A tyrosine on a helix of the target, a PadR family transcriptional regulator from Thermococcus, lay at the center of the binding site. The starting nanobody covered it with hydrophobic side chains, while its CDR3 loop ran alongside a nearby target strand.

Target sequence: MADSNLVRNLYTVPMKNMILLIIGLKGEAHGYEILKEIEKMTFGNWKPSHGNLYTMLNKLAEEGLVEPREEYRGKRRIVKYALTENGWLYLREANELALKSLYLAVQYHERLREKLRKMGYGKEIAATAIDSYIELLDGIINILEEKKRELKELKREKELRETGS

Starting nanobody: DVQLVESGGGLVQPGGSLRLSCAASGDTSGVVLYGWYRQAPGKQRELVATIDPDGKADYADSVKGRFTISRDNAKNTVYLQMNSLRPEDTAVYYCNAITEDERLLGIFYWGQGTLVTVSS

Backbone model:
Amino acid sequence: MADSNLVRNLYTVPMKNMILLIIGLKGEAHGYEILKEIEKMTFGNWKPSHGNLYTMLNKLAEEGLVEPREEYRGKRRIVKYALTENGWLYLREANELALKSLYLAVQYHERLREKLRKMGYGKEIAATAIDSYIELLDGIINILEEKKRELKELKREKELRETGS
Amino acid sequence: DVQLVESGGGLVQPGGSLRLSCAASGDTSGVVLYGWYRQAPGKQRELVATIDPDGKADYADSVKGRFTISRDNAKNTVYLQMNSLRPEDTAVYYCNAITEDERLLGIFYWGQGTLVTVSS
Repeated sequence: MADSNLVRNLYTVPMKNMILLIIGLKGEAHGYEILKEIEKMTFGNWKPSHGNLYTMLNKLAEEGLVEPREEYRGKRRIVKYALTENGWLYLREANELALKSLYLAVQYHERLREKLRKMGYGKEIAATAIDSYIELLDGIINILEEKKRELKELKREKELRETGS
Repeated sequence: DVQLVESGGGLVQPGGSLRLSCAASGDTSGVVLYGWYRQAPGKQRELVATIDPDGKADYADSVKGRFTISRDNAKNTVYLQMNSLRPEDTAVYYCNAITEDERLLGIFYWGQGTLVTVSS
């Protein structure tokens, strides 16, 4: 009976992809930074243990997607992680698939919203449910607007290569 | 700083058991994770097992079900019980501790290593 909430909360971005995204956005990161960023990105809903994190980082290094980098401050050995070339290529492909999935999700939910309105259910949604839905939509919109900016920049770059040296 | 001293390595036959110990000393109050790594000749150092301050353990797939990490807080010692040993478990085993820095920088401490040889 209590397990239904756990099932609903299992729609998560794979930990592998979150770790790679965080390292890519920061350029390099140590494990504690990755943990804190995961907690922030999931609004406190998911906090992996240190053990889980370092197990996954080891797997990613074995796969050739990340590399550990040692840095010394005095006698202290500090370990940070960076993406390899293959890690960047994997992240690019994973990010494109994630963005495409978000585009489709928005399209299908807008179609459902319109169907609900036509069937007379649009005005019967509780105020608290509406606020929660608006917050979700705002989050999705922000992600899609960032993708739109990226596509415009890529289009500009392709036009520059095609018209000049 | 944290000092780590491993012991318990040796020669053992396939299917045998061995228990490694790691005595931790120095300023251990900031340790967020203890672990065991191993390195076979010509290979990269790989994670074997970890244990956090709350006693939660995690294991590499290759050792899951055969190895058990544990710790004794009173003795400040971390153990690795290795059962059903195989020749591919042959390696130098290193104890590891990770501390938290106020700047969110992970600091790794390593022991000197203890050799485990699994051979008939």

All structures and binding effects described here were computed, not measured. Each variant was made from the template, the best design at that point, and compared with it. Residues are numbered sequentially along each chain, without an antibody numbering scheme.

## Variant 1: D58N

Binder D58, in CDR2, lay against target G51 and hydrogen-bonded to N52 and T55. Replacing it with asparagine left predicted affinity essentially unchanged, and the template was kept. The amide retained the G51 contact and a bond to N52, but lost those to T55 and the N52 backbone. Neither these bonds nor the negative charge appeared essential.

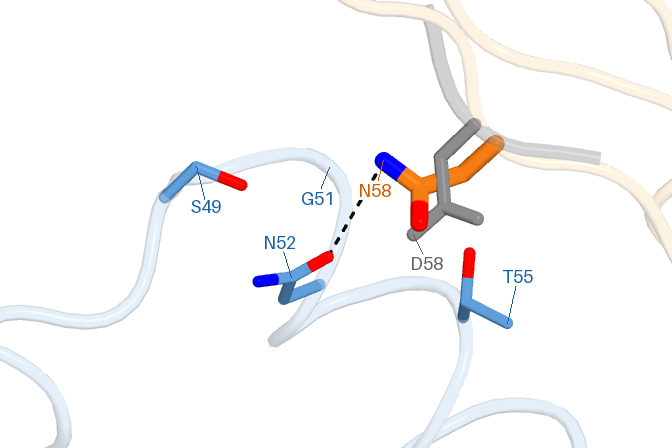
D58N near target S49, G51, N52 and T55, with the old side chain gray, the new one orange and target residues blue. Throughout, dashed lines are the polar contacts of just the one model drawn; the text counts only contacts that most of the models share.

## Variant 2: L33T and F108V

In CDR1, L33 rested on target H50, G51 and Y54, the central tyrosine. In CDR3, F108 touched target Y54 and V79 and paired its backbone with R77. Predicted affinity fell sharply with L33T and F108V, and no reliable binding mode emerged. Both smaller side chains probably left Y54 less well covered, although their effects could not be separated.

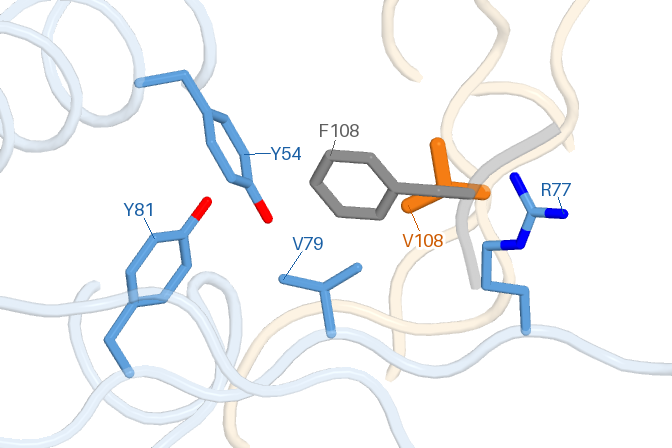
F108V, overlaid on the template's pose, with target Y54, R77, V79 and Y81.

## Variant 3: V32Y

Binder V32, in CDR1, touched target H50. Tyrosine here was computed to be strongly unfavorable, and the nanobody's placement became uncertain. The space beside H50 may have been too tight for an aromatic ring.

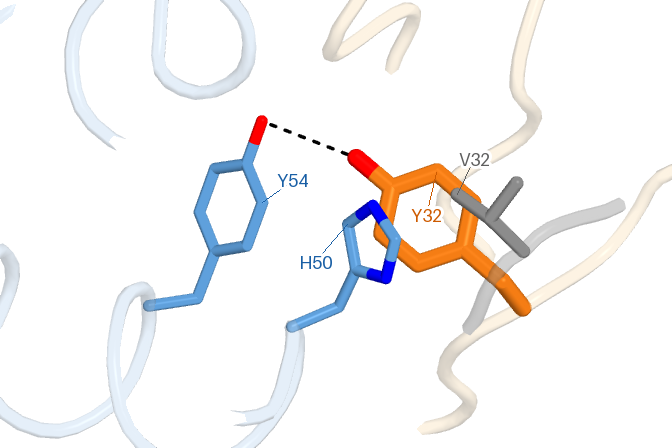
V32Y beside target H50 and Y54.

## Variant 4: K56S and E100R

K56, in CDR2, only grazed target S49 and N52, while E100, in CDR3, lay against target Y32. The variant carrying K56S and E100R ranked far lower and had no dependable modelled complex. Reversing a charge near a target face rich in basic residues was a plausible cause, but a contribution from K56S could not be excluded.

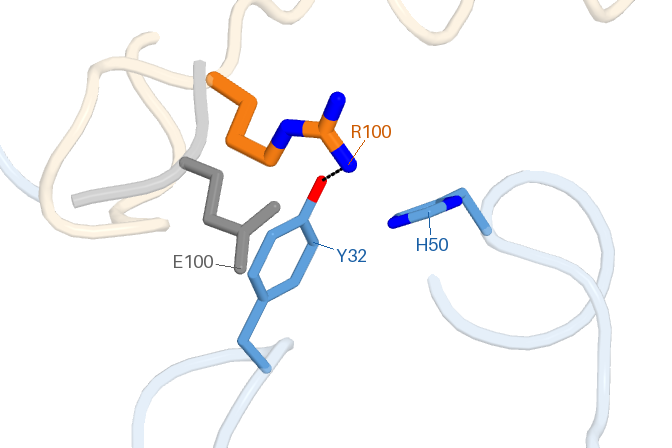
E100R near target Y32 and H50.

## Variant 5: V32K and I98T

These mutations replaced V32, which touched target H50, and the CDR3 residue I98, which rested on target Y54. Predicted affinity decreased greatly, leaving the binding geometry unresolved. Lysine added length and charge, and threonine put a hydroxyl into a hydrophobic contact. Either could have disturbed the packing.

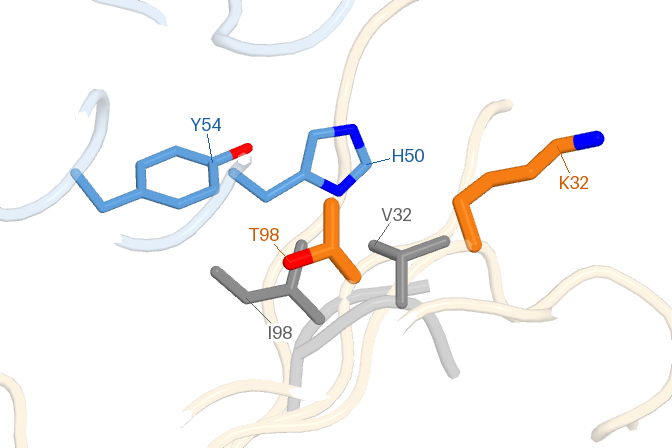
V32K and I98T with target H50 and Y54.

## Variant 6: I98V

Valine shortened I98, which lay against target Y54, by a single carbon. The variant was far inferior by the score and could not be placed reliably. Since valine preserved both hydrophobicity and beta branching, the fit appeared to depend on isoleucine's full reach.

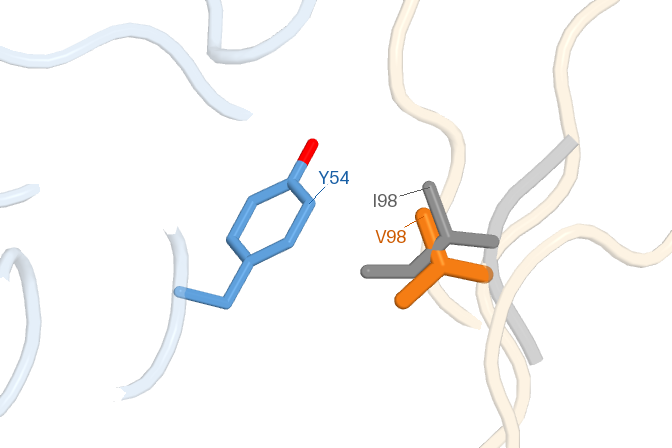
I98V next to target Y54.

## Variant 7: R103L

R103, in CDR3, made no consistent contact with the target. With leucine in its place, predicted affinity fell steeply and no clear binding mode remained. The contacts did not explain this result, though an effect on the loop's shape was possible.

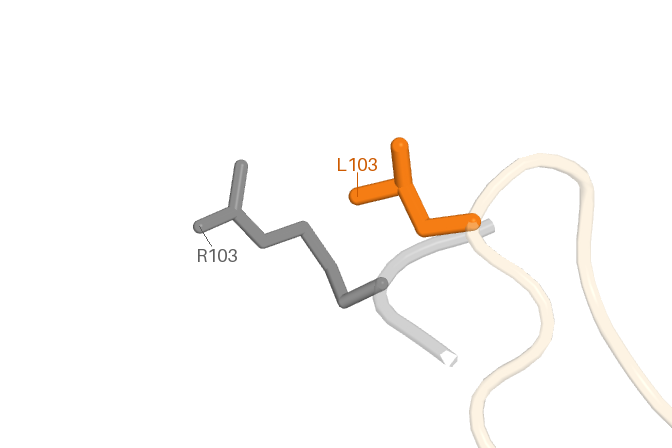
R103L overlaid on the template's pose, with no target residue close enough to be drawn.

## Variant 8: L33Y and L105S

L33 touched target H50, G51 and Y54, and L105, in CDR3, lay against target H30 and I78. Together, L33Y and L105S were computed to be highly unfavorable, and the complex was poorly defined. Tyrosine may have fitted badly where leucine had been, or serine may have been too short to reach H30 and I78.

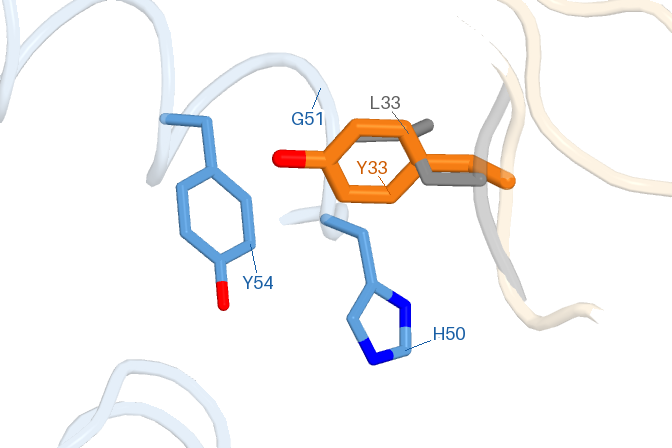
L33Y, overlaid on the template's pose, with target H50, G51 and Y54.

## Variant 9: F108Y

This mutation added a hydroxyl to the ring of F108, which sat against target Y54 and V79. It ranked far below the template, with no trustworthy placement on the target. The pocket probably offered neither room nor a hydrogen-bond partner for the added group.

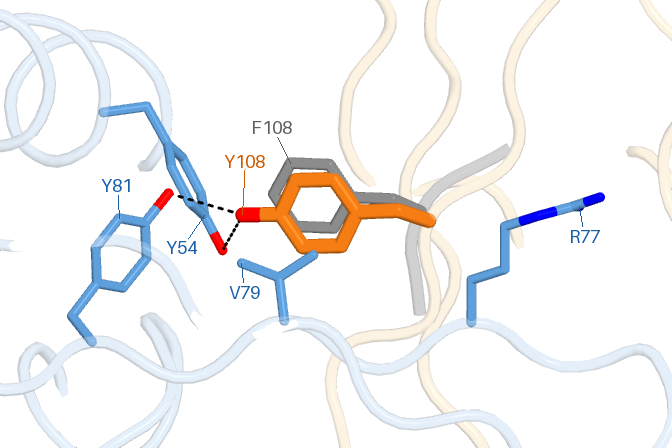
F108Y among target Y54, R77, V79 and Y81.

## Variant 10: L33Q and I107D

Glutamine replaced L33, which touched target H50, G51 and Y54, and aspartate replaced I107, which lay along target R76 in the CDR3 strand contact. Predicted affinity decreased markedly, and the binding mode was indeterminate. Aspartate might have paired with the arginine, but any such benefit seemed to be outweighed by lost hydrophobic packing at one or both positions.

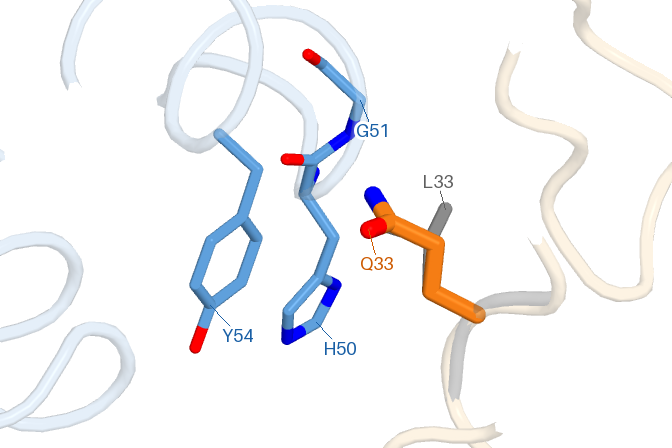
L33Q, overlaid on the template's pose, with target H50, G51 and Y54.

## Variant 11: V32M and G106R

V32 touched target H50, while G106, in CDR3, formed a backbone hydrogen bond with target V79. By the score, V32M with G106R was greatly inferior, and no convincing complex formed in the prediction. Both mutations added bulk, and arginine may have been particularly hard to accommodate so close to the target backbone.

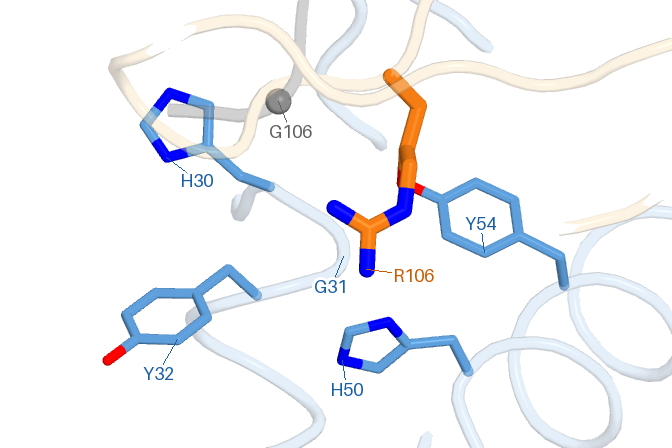
G106R near target H30, G31, Y32, H50 and Y54.

## Variant 12: L104Y

L104, in CDR3, rested against target Y32. Predicted affinity fell when it became tyrosine, though less severely than in the preceding variant. The nanobody's position was uncertain, so the contacts offered no explanation. The larger ring may have unsettled the loop in this template.

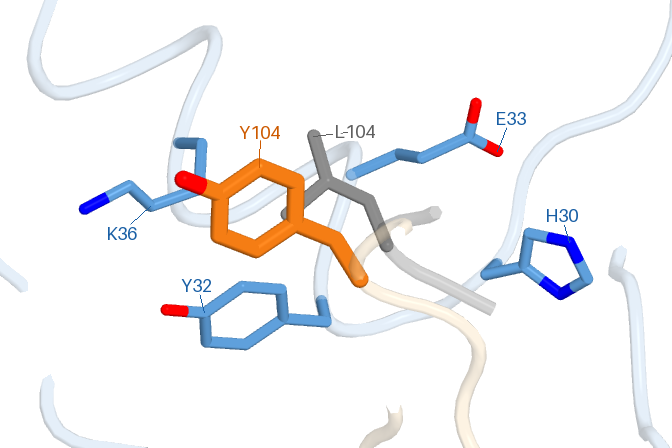
L104Y near target H30, Y32, E33 and K36.

## Variant 13: I98L

I98, the contact with target Y54, was exchanged for its isomer leucine. The mutation was computed to be very unfavorable and left the binding mode in doubt. Taken with the valine result, this suggested that both the length and the branching of isoleucine mattered.

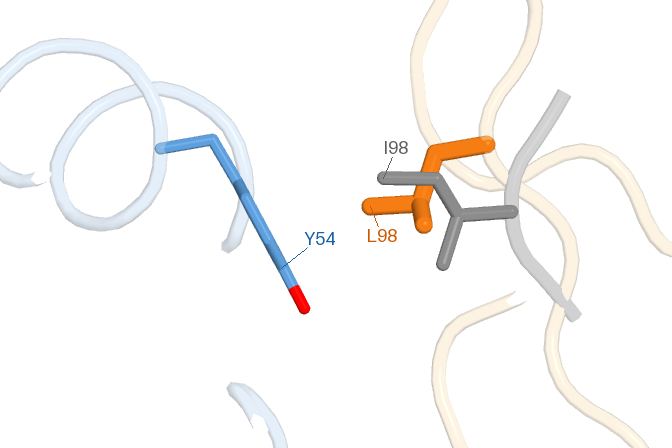
I98L next to target Y54.

## Variant 14: G106S

G106 held the backbone of target V79 by a hydrogen bond but had no side chain to offer. With serine, predicted affinity rose, and this variant became the template. S106 kept the V79 bond and added hydrogen bonds to the backbone of target G31 and Y32, while binder E100 gained contact with H50. A small hydroxyl group apparently fitted where arginine may not have, fastening CDR3 to the start of a target helix.

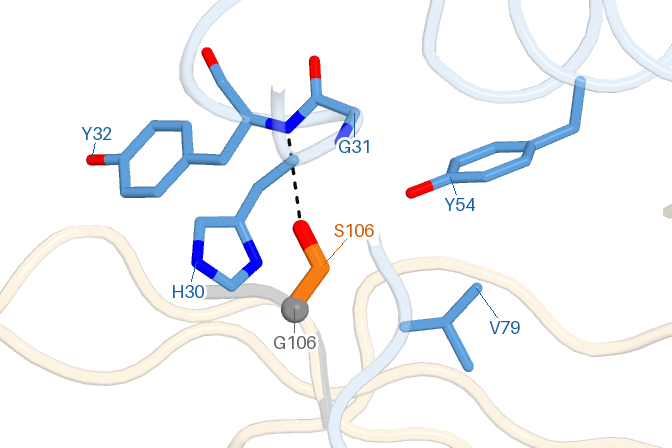
G106S with target H30, G31, Y32, Y54 and V79.

## Variant 15: D58N and L105R

In the new template, D58 touched target G51 and hydrogen-bonded to N52, and L105 lay on target H30 and I78. Combining D58N and L105R increased predicted affinity, and both were carried forward.

Binder N58 retained only the G51 contact. R105 still lay on H30 and I78, presumably through its aliphatic stem, despite bringing a positive charge near target R73. Elsewhere, S106 gained a hydrogen bond to target Y54, and binder Y109 came against R76, suggesting a better-seated CDR3. D58N had been neutral in the starting design, which hinted at a role for L105R, but neither mutation was tested alone in this template.

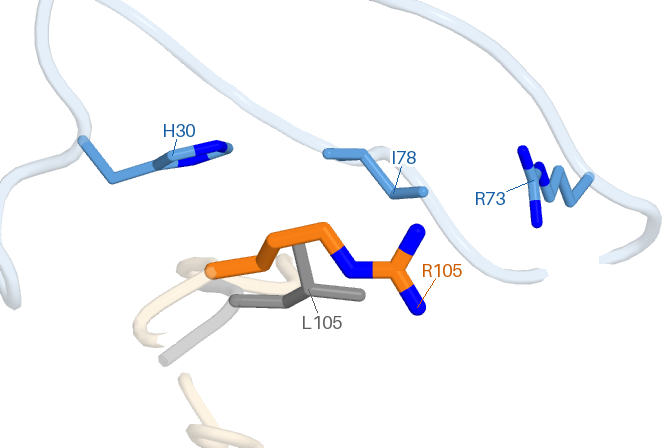
L105R with target H30, R73 and I78.

## Variant 16: L104Y

L104 now touched target E33 as well as Y32. This time, tyrosine ranked about level with the template, which was retained. Y104 kept the Y32 contact and exchanged E33 for K36, apparently an even trade. The contrast with variant 12 suggested that a better-anchored loop tolerated the ring.

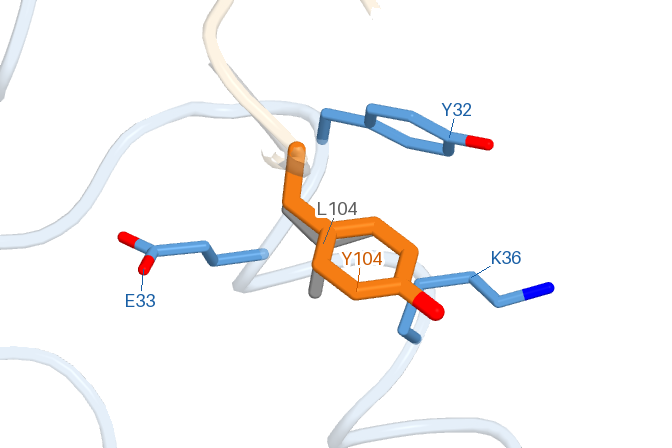
L104Y with target Y32, E33 and K36.

## Variant 17: T50S

T50, in CDR2, made only marginal contact with target G51. Serine produced no appreciable change in predicted affinity and was not adopted. It brushed G51 and T55, while binder L47 lost its contact with T55. The threonine methyl group seemed to contribute little.

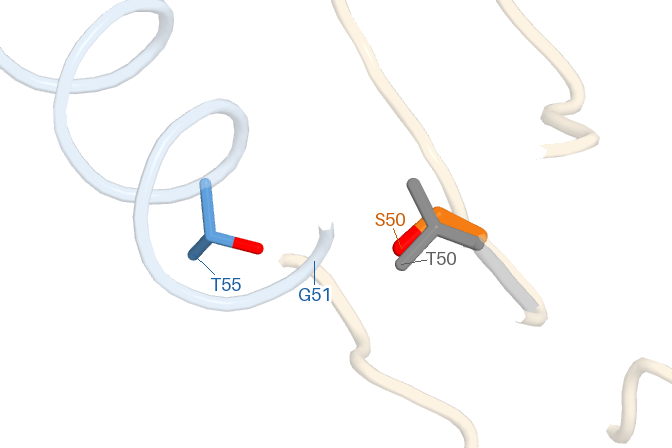
T50S near target G51 and T55.

## What the target wanted from a binder

The best design was variant 15, carrying D58N, L105R and G106S. It ranked far higher than the starting nanobody, and its interface was predicted with confidence.

Final sequence: DVQLVESGGGLVQPGGSLRLSCAASGDTSGVVLYGWYRQAPGKQRELVATIDPDGKANYADSVKGRFTISRDNAKNTVYLQMNSLRPEDTAVYYCNAITEDERLRSIFYWGQGTLVTVSS

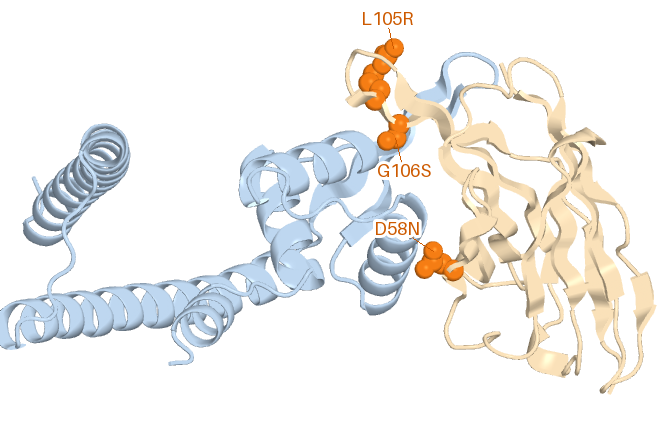
The final complex, with the target pale blue, the binder pale orange and the side chains that differ from the start as orange spheres.

The predictions favored a closely fitted hydrophobic cover for target Y54 and H50, supplied by binder V32, L33, I98 and F108. Even conservative changes were costly at I98 and F108, as was an aromatic ring at position 32. Evidence for L33 was less direct, because it was always mutated with another residue.

They also favored a CDR3 that paired its backbone with target R77 and V79, with a small polar serine at position 106 bonding to the G31–Y32 backbone and Y54. Position 105 accepted leucine or arginine, both long enough to lie on target H30 and I78. Around this core, binder I107, Y109 and W110 rested on target R76 and R77, and framework residues D1 and D61 formed salt bridges with R76 and K59.

Binder positions 50 and 58 tolerated conservative mutations, and position 104 accepted tyrosine only in the improved template. The predictions argued against reshaping the hydrophobic core or replacing R103 with leucine, despite its lack of steady contacts. Less certainly, since each came with a second mutation, they disfavored arginine at 100 or 106, serine at 105 and aspartate at 107.